Nanobody substitutions at a TipAS antibiotic-recognition domain

The target, a TipAS antibiotic-recognition domain-containing protein from Eubacteriales: MGEELLEVLNAAFQAGDPAGDLAQEAVKLHRQWLSYYWHSYSKEAHIGLAQMYVDDERFRAYYDQKQPGTAAFLRDAVLVFAGKKK

The starting binder, a 125-residue nanobody: QVQLQESGGGLVQAGGSLRLSCAASGHTSSIVIVGWFRQAPGKEREFVGAIMRKVDMTSYADSVKDRFTISRDNAKNTVYLEMNNLKPEDTAVYYCAALLDLFKDPTRPESYDYWGQGTQVTVSS

The site is largely helical and rich in aromatics. Target W33, L34 and Y37 lead into a loop of W38, H39 and S40, followed by helical stretches carrying A45 to Y53 and R58 to Y63. The binder's CDR2 lies along that loop and the next helix, while CDR1 and CDR3 reach W38, R58 and F59. Numbering is sequential along each chain, with no antibody scheme. All structures and binding effects here are computed, and none is measured. Each round modifies the template, the best design so far.

Round 1 combines S29D, V55Y and S59F, and the predicted bond with the target is far weaker than the template's. Binder S29, in CDR1, has no steady partner, but in CDR2, V55 rests on target A45, G48 and L49, and S59 hydrogen-bonds to the target's Y37 backbone. Aromatics may crowd these spots, though the variant cannot be placed reliably enough to tell.

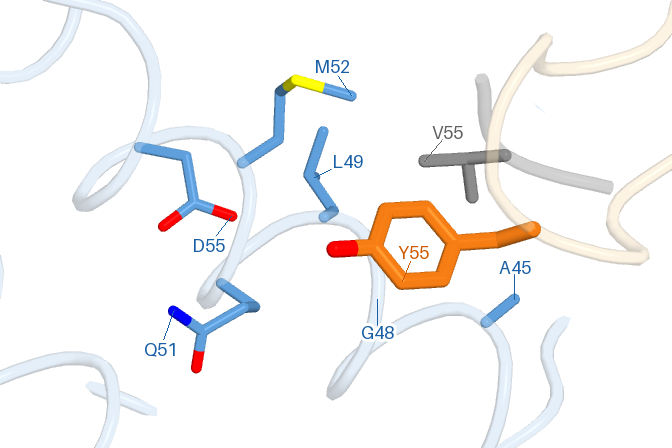
V55Y beside target A45, G48, L49 and M52, with the old side chain gray, the new one orange and target residues blue. The close-ups each come from a single predicted structure, whose polar contacts are dashed; only those that persist from model to model count as bonds in the text.

The predicted outcome of round 2, with D56P, L100W and P106Y, is a large loss of binding. Binder P56 gains contacts with target S40 and A45, and W100 keeps the backbone hydrogen bond to target R58. In CDR3, Y106 still meets target Y37 and W38 and bonds to the Y37 backbone, but neighbouring D105 loses Y37. Moving prolines may disturb the loops more than the new contacts repay.

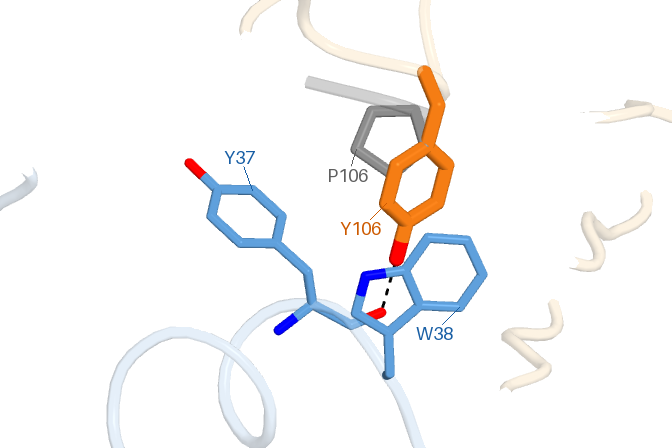
P106Y with target Y37 and W38.

With T58S in round 3, the binder's modelled hold is essentially unchanged. This CDR2 residue keeps its backbone hydrogen bonds with target H39 and S40 and loses the side-chain bond to S40, which therefore looks dispensable. The template keeps T58.

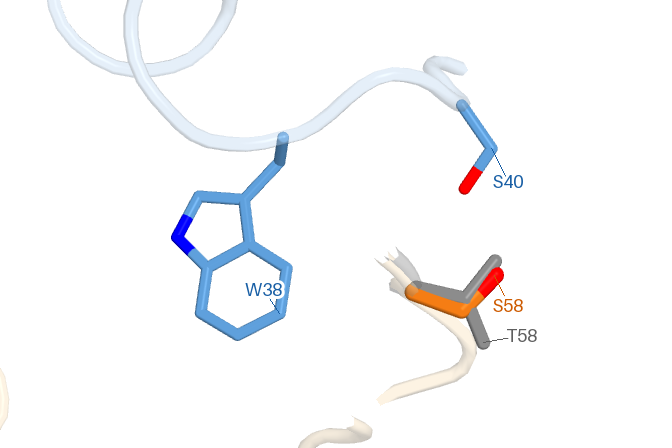
T58S with target W38 and S40.

Round 4 tries T58N, and binding is expected to stay level. Asparagine reproduces all of threonine's hydrogen bonds to the target loop. Since serine does about as well, the backbone probably does the work here.

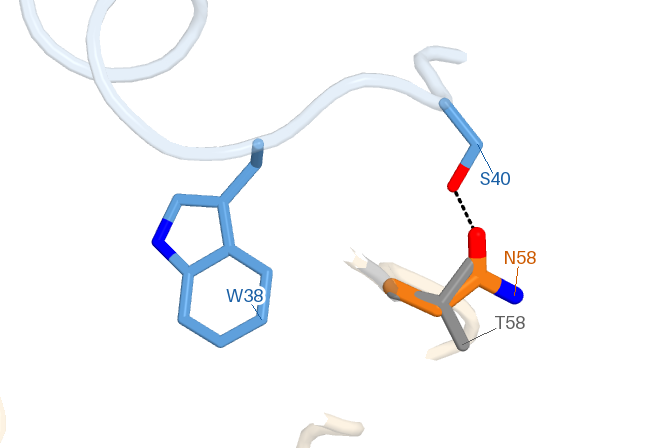
T58N with target W38 and S40.

S29N, in round 5, seems to do nothing for predicted binding. The longer side chain only brushes target R58, where serine has no lasting contact, as suits a position at the interface's edge.

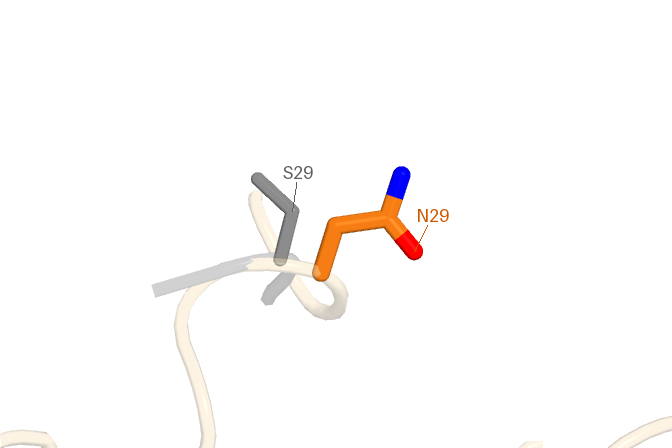
S29N, with no target residue near enough to draw.

Round 6 assesses V55Q, D56W and D105W, and computed binding is far weaker than the template's. Binder V55 gives up its compact hydrophobic side chain, while tryptophans replace D56, which grazes target S40 and A45, and D105, which leans on target Y37. No dependable arrangement emerges, so the cause stays open.

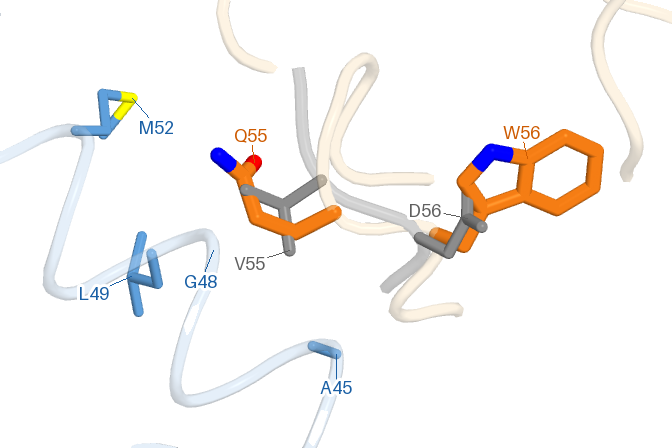
V55Q and D56W with target A45, G48, L49 and M52.

In the M52L variant of round 7, the predicted bond is about as strong as the template's. Leucine in this CDR2 position keeps target W38 but loses L49, while binder K54 picks up the target's own M52. The changes may offset each other, and methionine stays.

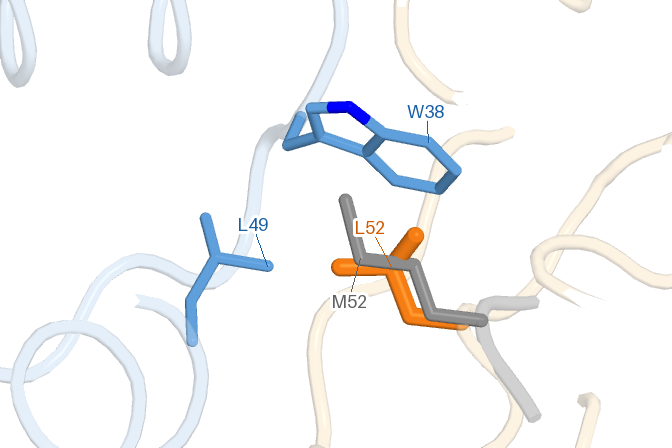
Binder M52L with target W38 and L49.

For M52Y, V55F and P106I in round 8, the predicted outcome is a large loss. Binder Y52 and I106 still meet target W38, and F55 still covers target A45, G48 and L49, but binder L102 loses target Y53. So small a change in contacts explains little, though the added bulk may strain the fit.

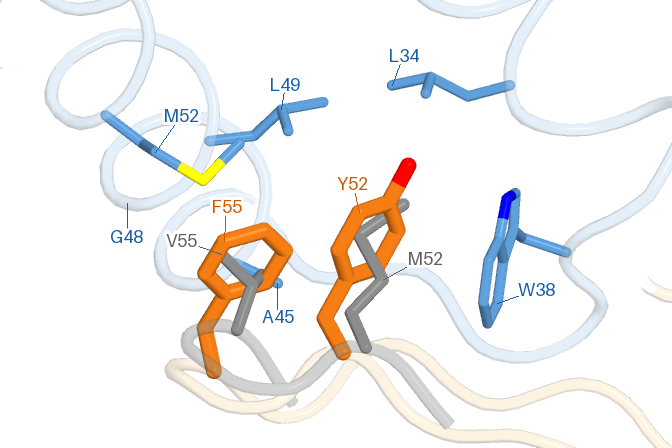
Binder V55F and M52Y with target L34, W38, A45, G48, L49 and M52.

With I51R in round 9, the modelled hold tightens, and this variant becomes the template. Isoleucine and arginine at this CDR2 position both only skim target W38, so direct contact does not explain the gain, and an effect on the binder's own shape is possible. In the new template, binder F103 lies against target W33, F59 and Y62, having started against M1 and Y62.

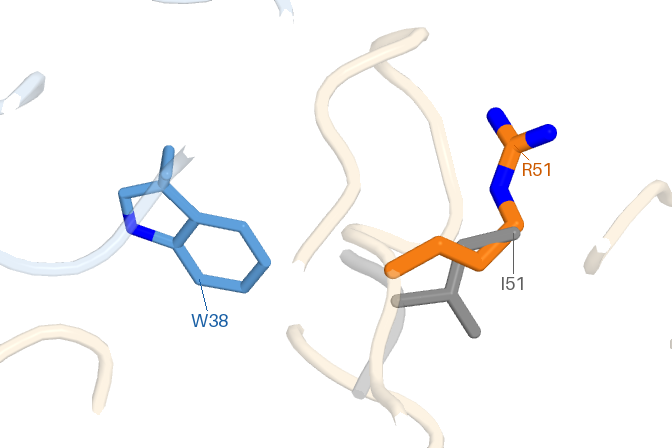
I51R with target W38.

Round 10 brings R51Y, F103W and P106L, and binding is expected to fall sharply. The substitutions remove the new arginine, enlarge binder F103 among the target's aromatics, and replace the proline resting on target Y37 and W38. The complex is too uncertain to show which matters.

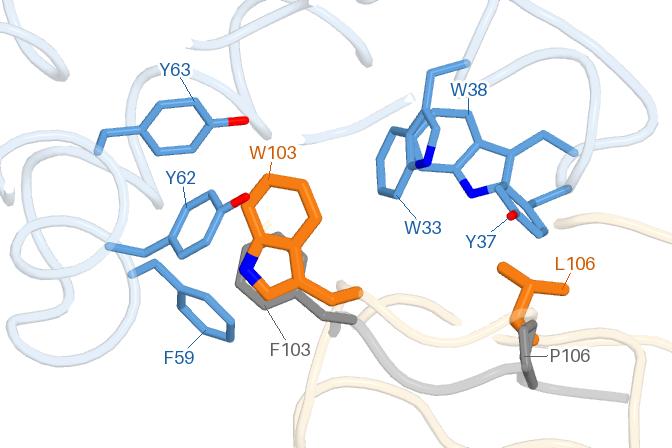
F103W and P106L with target W33, Y37, W38, F59, Y62 and Y63.

S59L, F103L and P106Q, in round 11, seem to hurt predicted binding badly. Binder L59 reaches target H39 but cannot donate serine's hydrogen bond to the Y37 backbone. Q106 bonds there instead, yet loses proline's packing against Y37. L103 retains only target Y62, and binder A50 and D105 lose target W38 and Y37 respectively. Thinner coverage of the aromatics is a plausible cause.

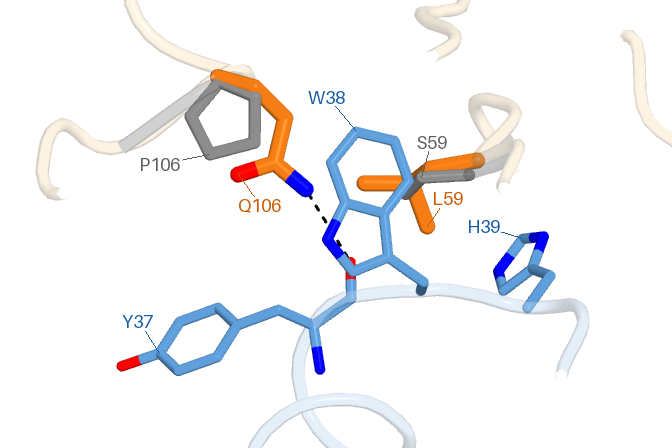
S59L and P106Q with target Y37, W38 and H39.

Round 12 assesses L102T, F103Y and D105W, all in CDR3, and computed binding is much weaker. Binder T102 keeps target F59 but loses Y53, and Y103 keeps Y62 but loses W33 and F59. W105 adds target Y36 to Y37. Polar hydroxyls may suit this hydrophobic patch poorly, though neither is tested alone.

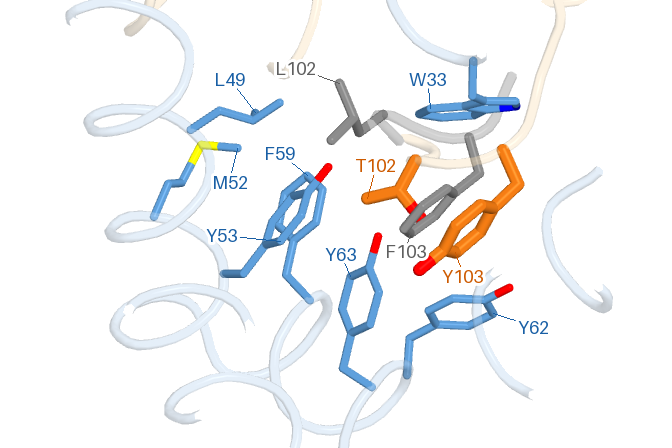
F103Y and L102T with target W33, L49, M52, Y53, F59, Y62 and Y63.

In round 13's I33V variant, the predicted bond matches the template's. The shorter CDR1 side chain still reaches target W38, and binder Y60 gains a backbone hydrogen bond to target H39. Either branched residue apparently serves, and I33 stays.

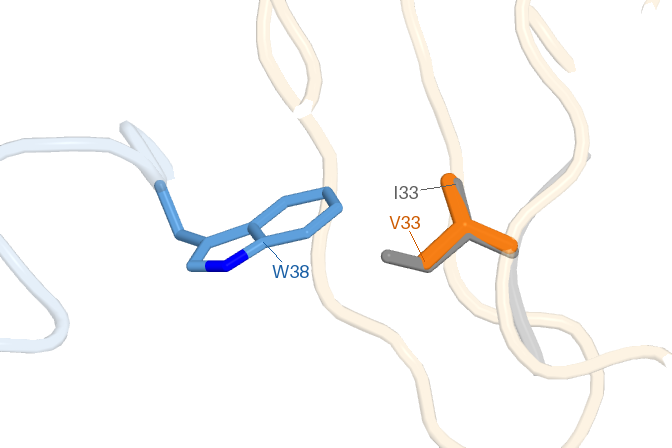
I33V with target W38.

The outcome of M57Y in round 14 is no real change in predicted binding. This CDR2 tyrosine keeps methionine's contacts with target L34, W38, A45 and L49 and adds Y41 and H46. Binder D56 gains a backbone bond to target S40, while V55 loses A45. There seems to be room for a ring but no net reward, so M57 stays.

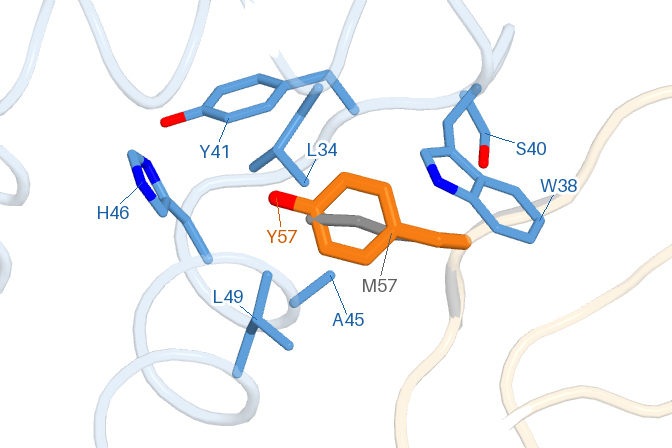
M57Y with target L34, W38, S40, Y41, A45, H46 and L49.

With V55Y alone in round 15, the modelled hold loosens. Tyrosine keeps target G48 and L49 and hydrogen-bonds to the G48 backbone, but leaves A45. At target S40, binder D56 gains a backbone bond and T58 loses its side-chain bond. Alanine and glycine make a flat helix face that probably suits compact valine better, in keeping with the earlier variants carrying larger residues here.

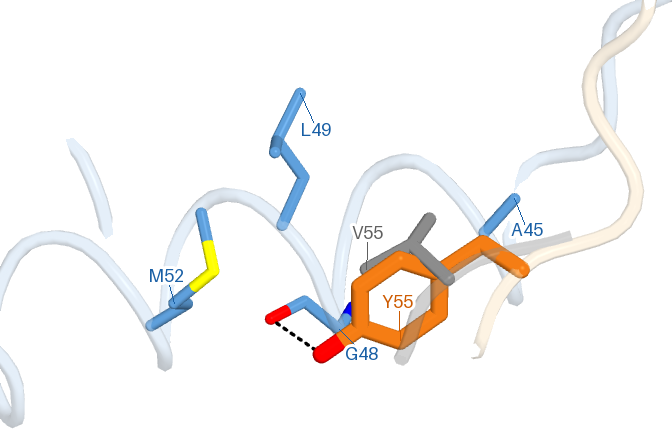
V55Y with target A45, G48, L49 and M52.

Round 16 joins V32F, A50W and F103I, and binding is expected to drop steeply. In the template, binder V32 in CDR1 touches target F59, A50 in CDR2 touches W38, and F103 meets W33, F59 and Y62. Tryptophan may not fit where alanine does, but without a trustworthy placement that remains a guess.

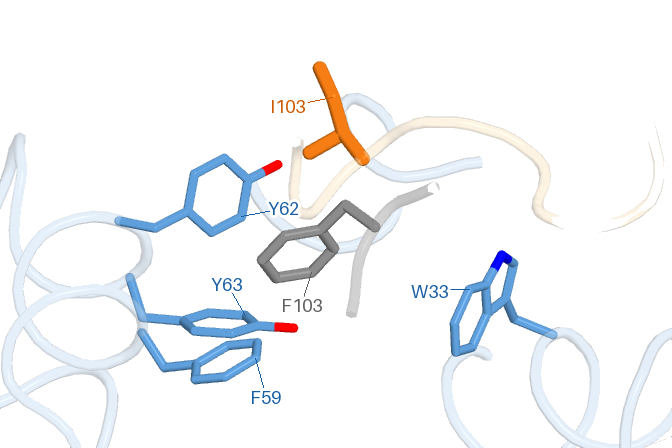
F103I with target W33, F59, Y62 and Y63.

V32S, D56S and L102I, in round 17, seem to help predicted binding, and the variant becomes the template. Binder S32 only grazes target R58 and F59, and S56, like aspartate, just brushes S40 and A45. I102 keeps target F59 and gives up Y53, while F103 gains Y53 and Y63. Binder K54 gains target M52, and V55 loses L49. The phenylalanine may be better seated, but no single substitution can take the credit.

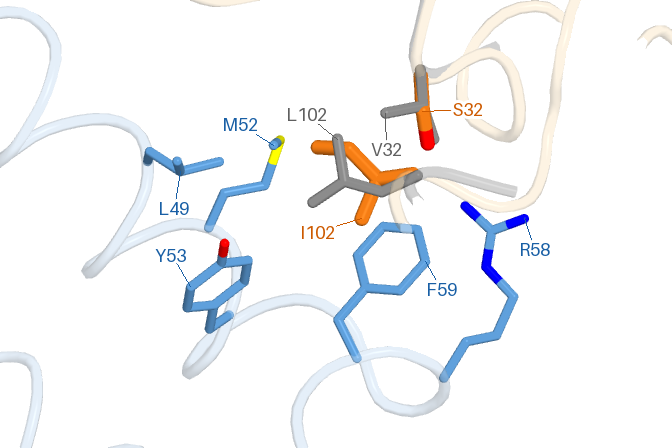
L102I and V32S with target L49, M52, Y53, R58 and F59.

Round 18 assesses R51N, and computed binding is far weaker than the template's. Asparagine skims target W38 as arginine does, and binder M57 even gains target Y41. The contacts again fail to explain this position's influence, and R51 stays.

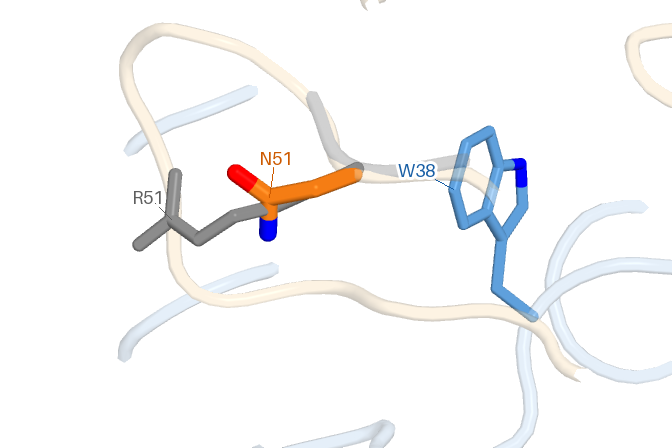
R51N with target W38.

The best design overall is the round 17 template, carrying V32S, I51R, D56S and L102I. It is predicted to bind better than the start, with moderate confidence in the modelled interface.

Its sequence: QVQLQESGGGLVQAGGSLRLSCAASGHTSSISIVGWFRQAPGKEREFVGARMRKVSMTSYADSVKDRFTISRDNAKNTVYLEMNNLKPEDTAVYYCAALLDIFKDPTRPESYDYWGQGTQVTVSS

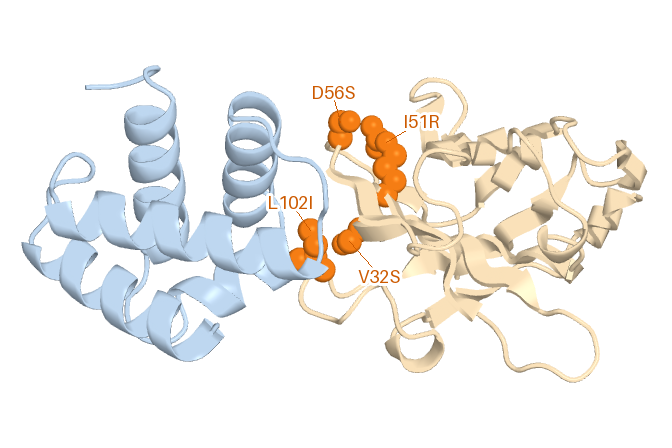
The final complex, with the target pale blue, the binder pale orange and side chains differing from the start as orange spheres.

The predictions favor a binder that surrounds target W38 and Y37 with modest side chains: I33, A50, M52, M57 and P106, with S59 bonding to the Y37 backbone. Valine at binder position 33, leucine at 52 and tyrosine at 57 are each tolerated. Backbone hydrogen bonds join binder position 58 to target H39 and S40, and binder S30 and L100 to target R58. The target's Y53, F59, Y62 and Y63 patch appears to want binder F103 with an aliphatic neighbour at 102, and its flat A45 and G48 face a compact residue such as V55.

The predictions also favor arginine at binder position 51, despite its slight contact, and serines at 32 and 56 as a set with I102. They argue against asparagine at 51, tyrosine at 55, and several bulky substitutions at once. Replacing F103 or P106 also looks risky, although those changes only appear in combinations. Extra contacts alone are no sign of stronger predicted binding.